The target is a DUF4825 domain-containing protein.

Target sequence: MKKWMYILLLLTVVLSACSSQATEKESDIKGIEDMSLKQLSKHKNSYIGDNGAIGAILSDLPGNVIREYEIVDEKALKVTYGVKENTTYTEEQFDAFWFNEKDTIEKNYLYNALALFILIDNVQQVTLKMNSNDEPSVTFKRQQLEKMFPHSFKEYKDDTALWQKELVDGVVESKEKRQDVYNAFPMQK

Starting minibinder: MPREDYPDYYVVPYYDADGNLRYYYYFEFEPDEDPEEYDLDRVFPGALRARYYNYDDGTLYYVYFRP

Modelled complex:
Amino acid sequence: MKKWMYILLLLTVVLSACSSQATEKESDIKGIEDMSLKQLSKHKNSYIGDNGAIGAILSDLPGNVIREYEIVDEKALKVTYGVKENTTYTEEQFDAFWFNEKDTIEKNYLYNALALFILIDNVQQVTLKMNSNDEPSVTFKRQQLEKMFPHSFKEYKDDTALWQKELVDGVVESKEKRQDVYNAFPMQK
Amino acid sequence: MPREDYPDYYVVPYYDADGNLRYYYYFEFEPDEDPEEYDLDRVFPGALRARYYNYDDGTLYYVYFRP
Repeated sequence: MKKWMYILLLLTVVLSACSSQATEKESDIKGIEDMSLKQLSKHKNSYIGDNGAIGAILSDLPGNVIREYEIVDEKALKVTYGVKENTTYTEEQFDAFWFNEKDTIEKNYLYNALALFILIDNVQQVTLKMNSNDEPSVTFKRQQLEKMFPHSFKEYKDDTALWQKELVDGVVESKEKRQDVYNAFPMQK
Repeated sequence: MPREDYPDYYVVPYYDADGNLRYYYYFEFEPDEDPEEYDLDRVFPGALRARYYNYDDGTLYYVYFRP
């Protein structure tokens, strides 16, 4: 009880100090079409132990309604998408984004995994999942995923035009190339 | 890390990319604690939760913050 009172007091102070969040009510959930790789690349050379960097990256990626993330053994990152109580987004807005079209999950999971591997130097495994157990999840491994592309993640990190052309346009937005990735990394339920 | 009826915690300030002062709220758990018994999510509405786990020694902690 005493620690909870202290935590609530600190939370109240932080909210009061940063109340400018209330002025951003026009923001929609970000889609791939809203991405700027130049802006995303400002997060390059991040490390898995840096909470601020991971949080900022996840907030700047498509489908940016994050319930939680998990770091396992300082190398595996698991991202759970979903609505938390008193967040900016409702369950209806979340569902409208993530469950709108048949391939929305496939596109955004792959986009986000590629971005996480490119921007975070030491993440070796990325799992993307929904808060609901009824929805599919996927796990990508850095070395196996990287081998599927003509260039290394380091090369894409340093060349956003190449990242856009070969990964976003050439793989994420290509149904055939995207399916080649998911054949190697099957979705799980 | 001492353990009572509540997890040990500490607060770490940081500056975000825009230069705003923000806070990490770290909660450390003993191996025999169930983090869900504390209902910490209700204390931090709308905050992002990061869960850190190490299989080798069983270390577990949560970090709450606003990205």

Every structure and binding outcome described here comes from computation, not from experiment.

Q: Binder Arg66 sits in a loop and has no lasting contact with the target. What does R66K do?

A: Predicted binding is reduced, and the starting design stays. The lysine finds no steady partner either, but the binder shifts and loses several hydrogen bonds, including a backbone bond from its Tyr53 to target Asp73. Since the charge is conserved, arginine's shape may matter indirectly.

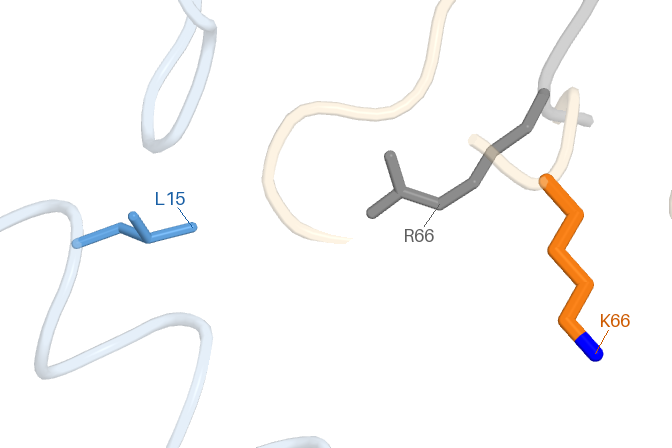
R66K near target Leu15, with the old side chain in gray, the new one in orange and the target's residues in blue. Throughout, dashed lines are the polar contacts of just the one model drawn; the text follows the consensus of the predictions, so the two can differ.

Q: Leu48, on the binder's third strand, rests against target Ile66, Glu68 and Tyr69. How does L48M fare?

A: Predicted affinity rises sharply, making this variant the best design so far. Methionine keeps the contacts with target Ile66 and Tyr69 and trades Glu68 for Gly55, in a helix. Binder Arg51 also gains a salt bridge to target Glu68. A flexible, unbranched side chain probably fits better between the target's strand and helix.

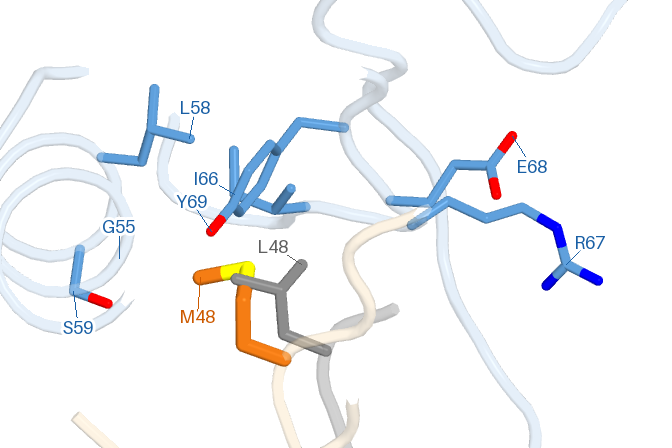
L48M among target Gly55, Ile66, Glu68 and Tyr69.

Q: In this design, binder Tyr25 on the second strand touches target Val13, and binder Arg66 touches target Ala17. What follows from Y25N+R66M?

A: The predicted effect is strongly negative, so neither replacement is kept. Neither new side chain holds a steady contact, the binder moves, and its Tyr24 loses a hydrogen bond to the backbone of target Gly52. Lost packing may contribute, but the two replacements cannot be judged separately.

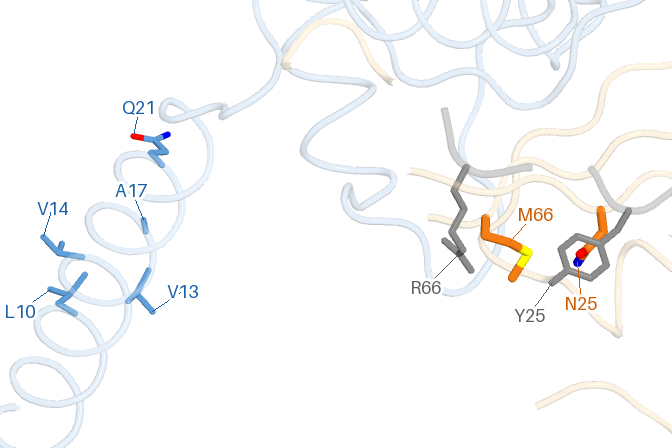
Y25N+R66M with target Leu10, Val13, Val14 and Ala17.

Q: Binder Met48 lies against target Gly55, Ile66 and Tyr69. What happens with M48Y?

A: This variant is a far poorer predicted binder, and Met48 stays. The model no longer places the binder reliably on the target. A rigid aromatic ring is probably too bulky for a space that accepts leucine and favors methionine.

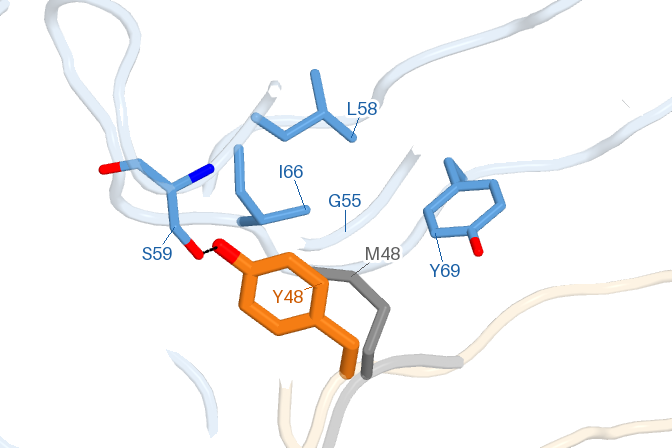
M48Y beside target Gly55, Ile66 and Tyr69.

Q: Arg42, in a binder loop, forms a salt bridge with target Glu85. What is the effect of R42D?

A: Predicted affinity falls, so the arginine is retained. Aspartate puts a negative charge close to target Glu85. Turning an attraction into a repulsion is the likely cost, even though binder Tyr52 gains contact with target Asn51.

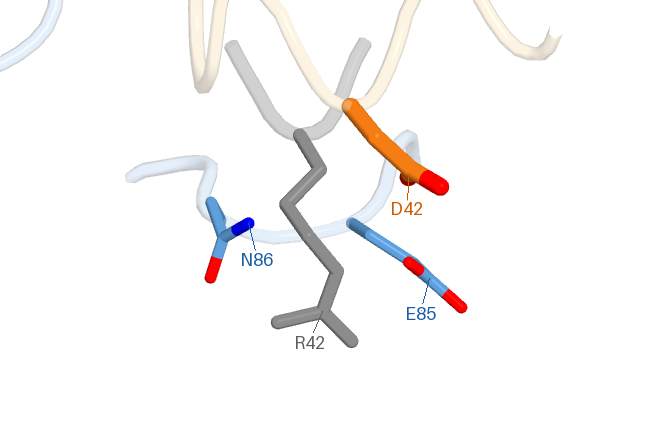
R42D next to target Glu85 and Asn86.

Q: Binder Tyr55, in a loop, only grazes target Val72 and Asp73. How does Y55Q compare?

A: Predicted binding is improved, and Y55Q joins L48M in the best design so far. The glutamine forms a hydrogen bond with target Asp73. Its flexible amide, a good hydrogen-bond donor, seems to suit this acidic spot better than a loosely placed ring.

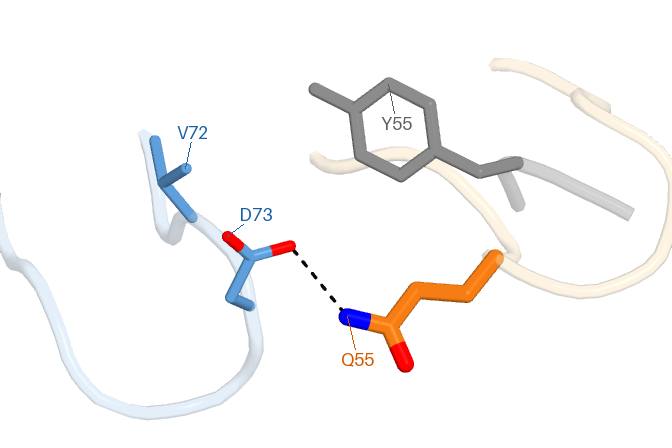
Y55Q with target Val72 and Asp73.

Q: Binder Tyr9, another loop residue, has no stable target contact at this stage. What does Y9M bring?

A: Predicted binding is essentially unchanged, and the replacement is not carried forward. Methionine merely brushes target Tyr6 and Leu10, which suggests that this position contributes little with either side chain.

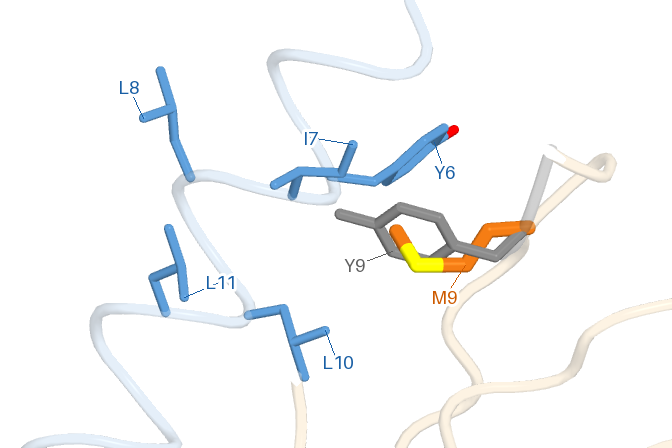
Y9M near target Tyr6, Ile7 and Leu10.

Q: On the third strand, binder Arg51 forms salt bridges with target Glu68 and Glu70, while its backbone pairs with target Tyr69 and Ile71. What comes of R51N?

A: The replacement is predicted to diminish binding and is dropped. Asparagine preserves the backbone pairing and still touches target Glu70, but the salt bridges vanish and the binder shifts. This acidic stretch appears to want a long, positive side chain as well as strand pairing.

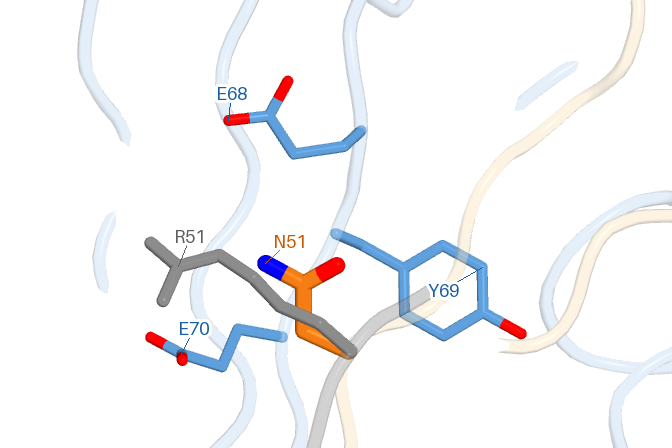
R51N opposite target Glu68, Tyr69 and Glu70.

Q: Binder Arg49, on the same strand, lies along target Glu68 in a salt bridge and pairs its backbone with target Tyr69. How does R49L turn out?

A: Predicted affinity falls steeply, so Arg49 remains. No dependable arrangement of the complex emerges. Leucine generally suits strands but cannot pair with a glutamate's charge, so the missing salt bridge is a plausible cause.

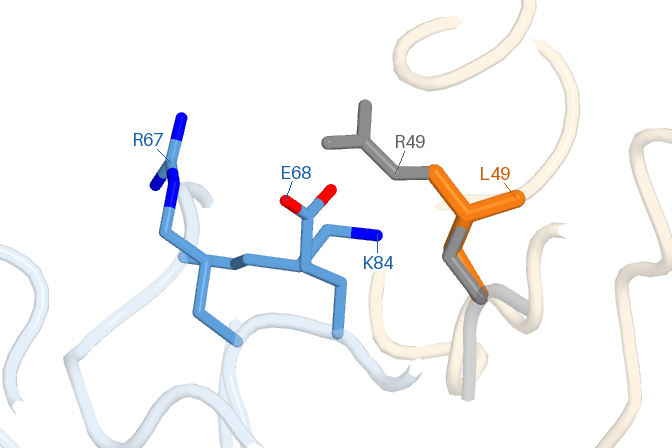
R49L with target Arg67, Glu68 and Lys84.

Q: Binder Gln55 hydrogen-bonds to target Asp73, and binder Arg66 now leans on target Cys18. What does Q55I+R66G do?

A: Predicted binding is greatly reduced, and both replacements are discarded. In a shifted complex, isoleucine touches target Asp73 but can bond to it only through the backbone, while glycine has no steady contact. Losing the amide, losing the arginine or loosening the chain with glycine could each play a part.

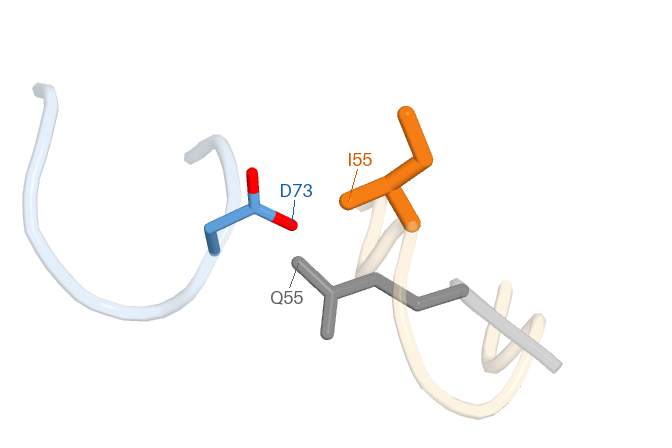
The Q55I replacement beside target Asp73.

Q: Tyr24, on the binder's second strand, covers target Asn51 and Gly52 and hydrogen-bonds to that glycine's backbone. What is the result of Y24R?

A: The predicted effect is large and negative, and Tyr24 is kept. The binder's placement becomes too uncertain to read contacts from. Glycine leaves the helix surface open to a flat ring, and a flexible, charged arginine is probably a poor substitute there.

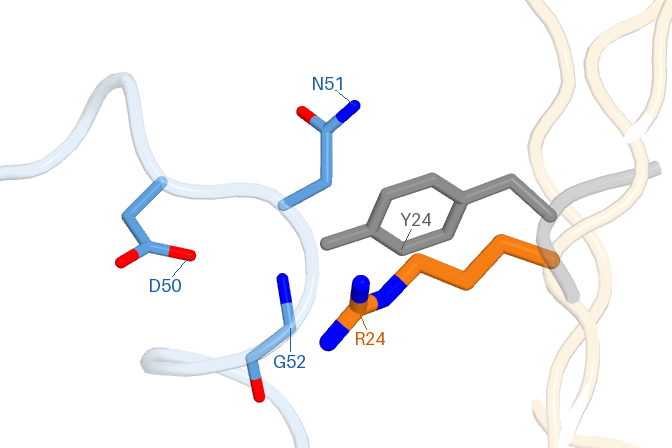
Y24R by target Asp50, Asn51 and Gly52.

Q: Binder Met48 contacts target Gly55, Ile66 and Tyr69, and binder Tyr52, further along the strand, contacts target Ile71. Where does M48L+Y52E lead?

A: It gives a poorer predicted binder and is set aside. The binder shifts, and leucine touches target Ile66 and Tyr69 but misses Gly55. Glutamate keeps the contact with target Ile71 and hydrogen-bonds to target Asn51. Undoing L48M is a likely cost, given its earlier effect alone, while the effect of Y52E remains unknown.

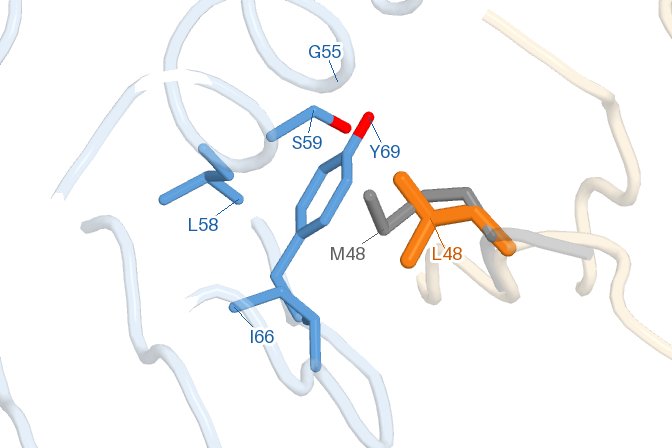
The M48L replacement among target Gly55, Ile66 and Tyr69.

Q: Ala47, in the loop before the binder's third strand, bonds through its backbone to target Lys84. What about A47Q?

A: Predicted binding is reduced, so the variant is not adopted. Glutamine keeps the same backbone bond, though the binder moves and its Pro67 leaves target Ala56. The contacts at the replaced position do not explain the decline.

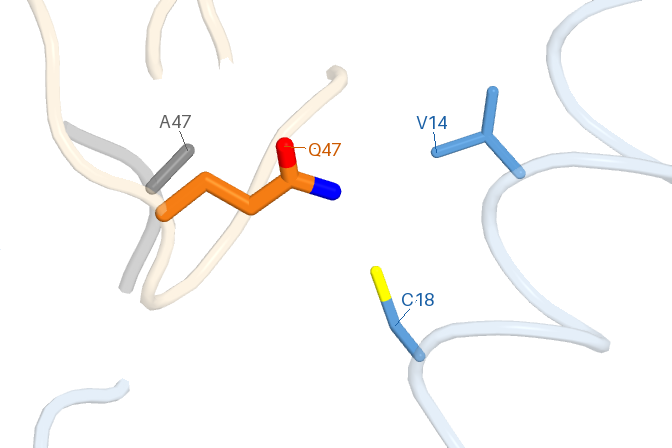
A47Q with target Val14 and Cys18.

Q: Binder Arg66 rests on target Cys18. How does R66I perform?

A: Predicted affinity falls, and arginine stays. Isoleucine makes no lasting contact, and binder Tyr14 and Pro67 lose touch with target Gly52 and Ala56, respectively. Lysine also fared worse, in a design without the Cys18 contact, so the arginine may help position the binder in some less direct way.

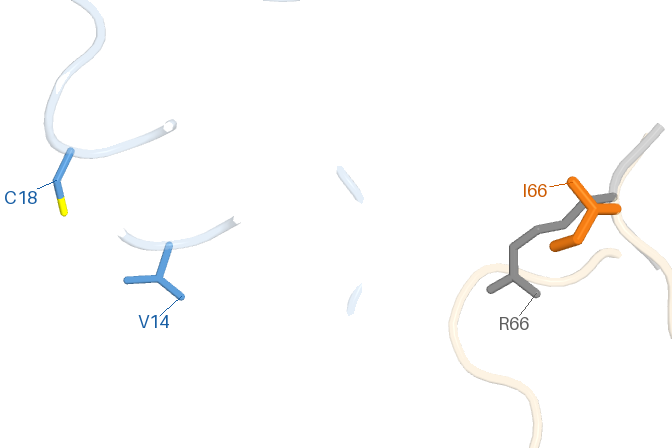
R66I near target Val14 and Cys18.

Q: Binder Arg3 lies in a loop without a steady target partner, while binder Ala47 has its backbone bond to target Lys84. What happens with R3L+A47P?

A: The pair is predicted to diminish binding severely and is rejected. Leucine finds no stable contact, and proline hardly reaches target Lys84. The binder shifts, and its Asp41 loses salt bridges to target Arg67 and Lys84. Proline restricts the backbone and lacks an amide hydrogen, which could explain the missing backbone bond, although a role for R3L cannot be excluded.

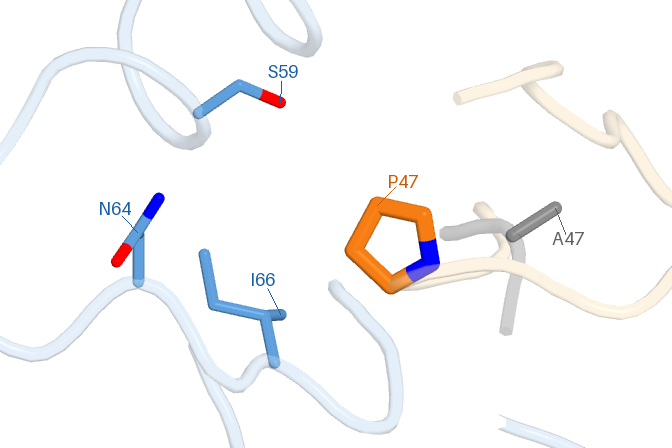
A47P near target Ser59, Asn64 and Ile66, with the old binder overlaid on the new pose.

Q: Binder Tyr25 has no persistent target contact in the best design so far. What does Y25V change?

A: The predicted effect is negative, so tyrosine is retained. Valine picks up target Leu11, but binder Tyr14 leaves target Gly52, and binder Asp41 loses its salt bridge to target Arg67. Those losses may outweigh the gains, which include new hydrogen bonds to target Asn51.

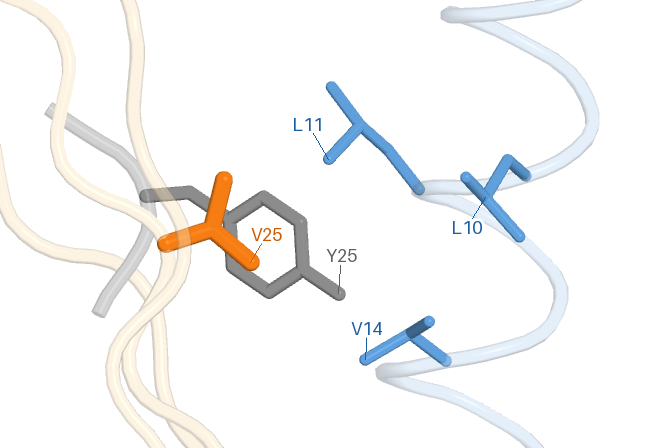
Y25V alongside target Leu10, Leu11 and Val14.

Q: Binder Ala47 bonds through its backbone to target Lys84, and binder Tyr52 sits against target Ile71. How does A47L+Y52Q fare?

A: Together they are predicted to boost binding, and this variant becomes the best design so far. Both new residues keep the old contacts, while the binder shifts and its Tyr53 gains backbone hydrogen bonds with target Ile71 and Asp73. Longer strand pairing may help, despite binder Arg49 moving near the like-charged target Arg67. However, that pairing also appears in poorer variants, so it is not a full explanation, and neither replacement can take the credit alone.

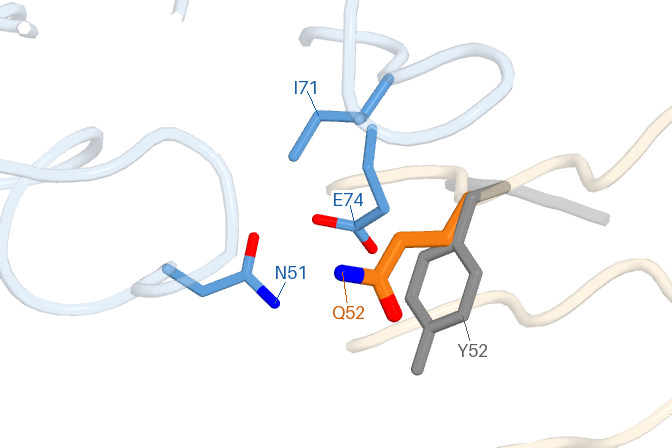
The Y52Q replacement with target Asn51, Ile71 and Glu74.

Q: Pro45, in a binder loop, lies against target Asn86. What is the effect of P45T?

A: Predicted affinity falls a long way, and Pro45 stays. Threonine still touches target Asn86, but binder Asp41 loses its salt bridge to target Arg67. Proline's rigidity may hold this loop in a useful shape, since the contacts alone hardly account for so large a change.

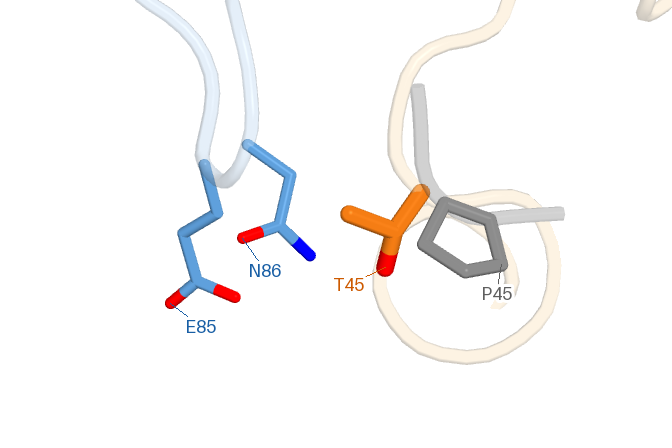
P45T next to target Glu85 and Asn86.

The best design overall carries A47L+L48M+Y52Q+Y55Q. It is a far better predicted binder than the starting design, and its interface is modelled with confidence.

Final sequence: MPREDYPDYYVVPYYDADGNLRYYYYFEFEPDEDPEEYDLDRVFPGLMRARQYNQDDGTLYYVYFRP

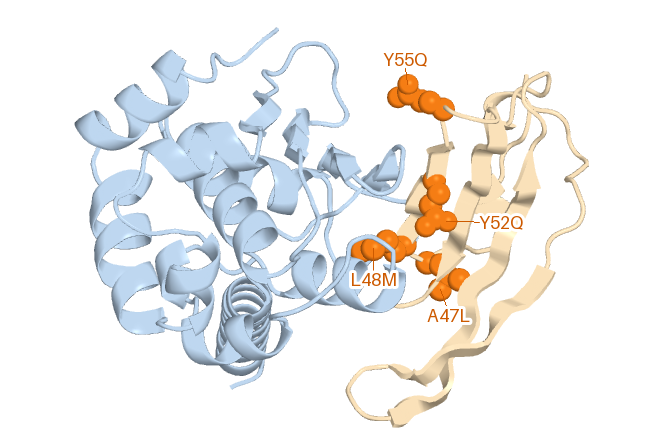
The whole final complex, with the target in pale blue, the binder in pale orange and the side chains that differ from the start as orange spheres.

The predictions favor a binder that lays a strand alongside the target's, with the backbones of binder Arg49, Arg51 and Tyr53 bonding to target Tyr69, Ile71 and Asp73. Long, positive side chains at binder positions 49 and 51 suit target Glu68 and Glu70. Binder position 48 does best with a slim, flexible, hydrophobic methionine that reaches target Gly55, Ile66 and Tyr69, and position 55 with a glutamine that can hydrogen-bond to target Asp73.

Around that strand, the models favor aromatic rings against the target's helix, with binder Tyr24 over target Asn51 and Gly52. Binder Tyr14 and Phe65 also lie there, though neither is tested by replacement. In the binder's loops, the preferred arrangement has Asp41 facing target Arg67 and Lys84, arginine at 42 and 66, and proline at 45. Binder Leu47 and Gln52 are supported only as a pair.

The predictions argue against a bulky ring at binder position 48, neutral replacements at 49 or 51, arginine at 24 and an acid near target Glu85. They also discourage smaller side chains at binder position 25, and glutamine or possibly proline at 47. Even a residue with no steady target contact deserves care, because replacing it can rearrange the modelled interface elsewhere.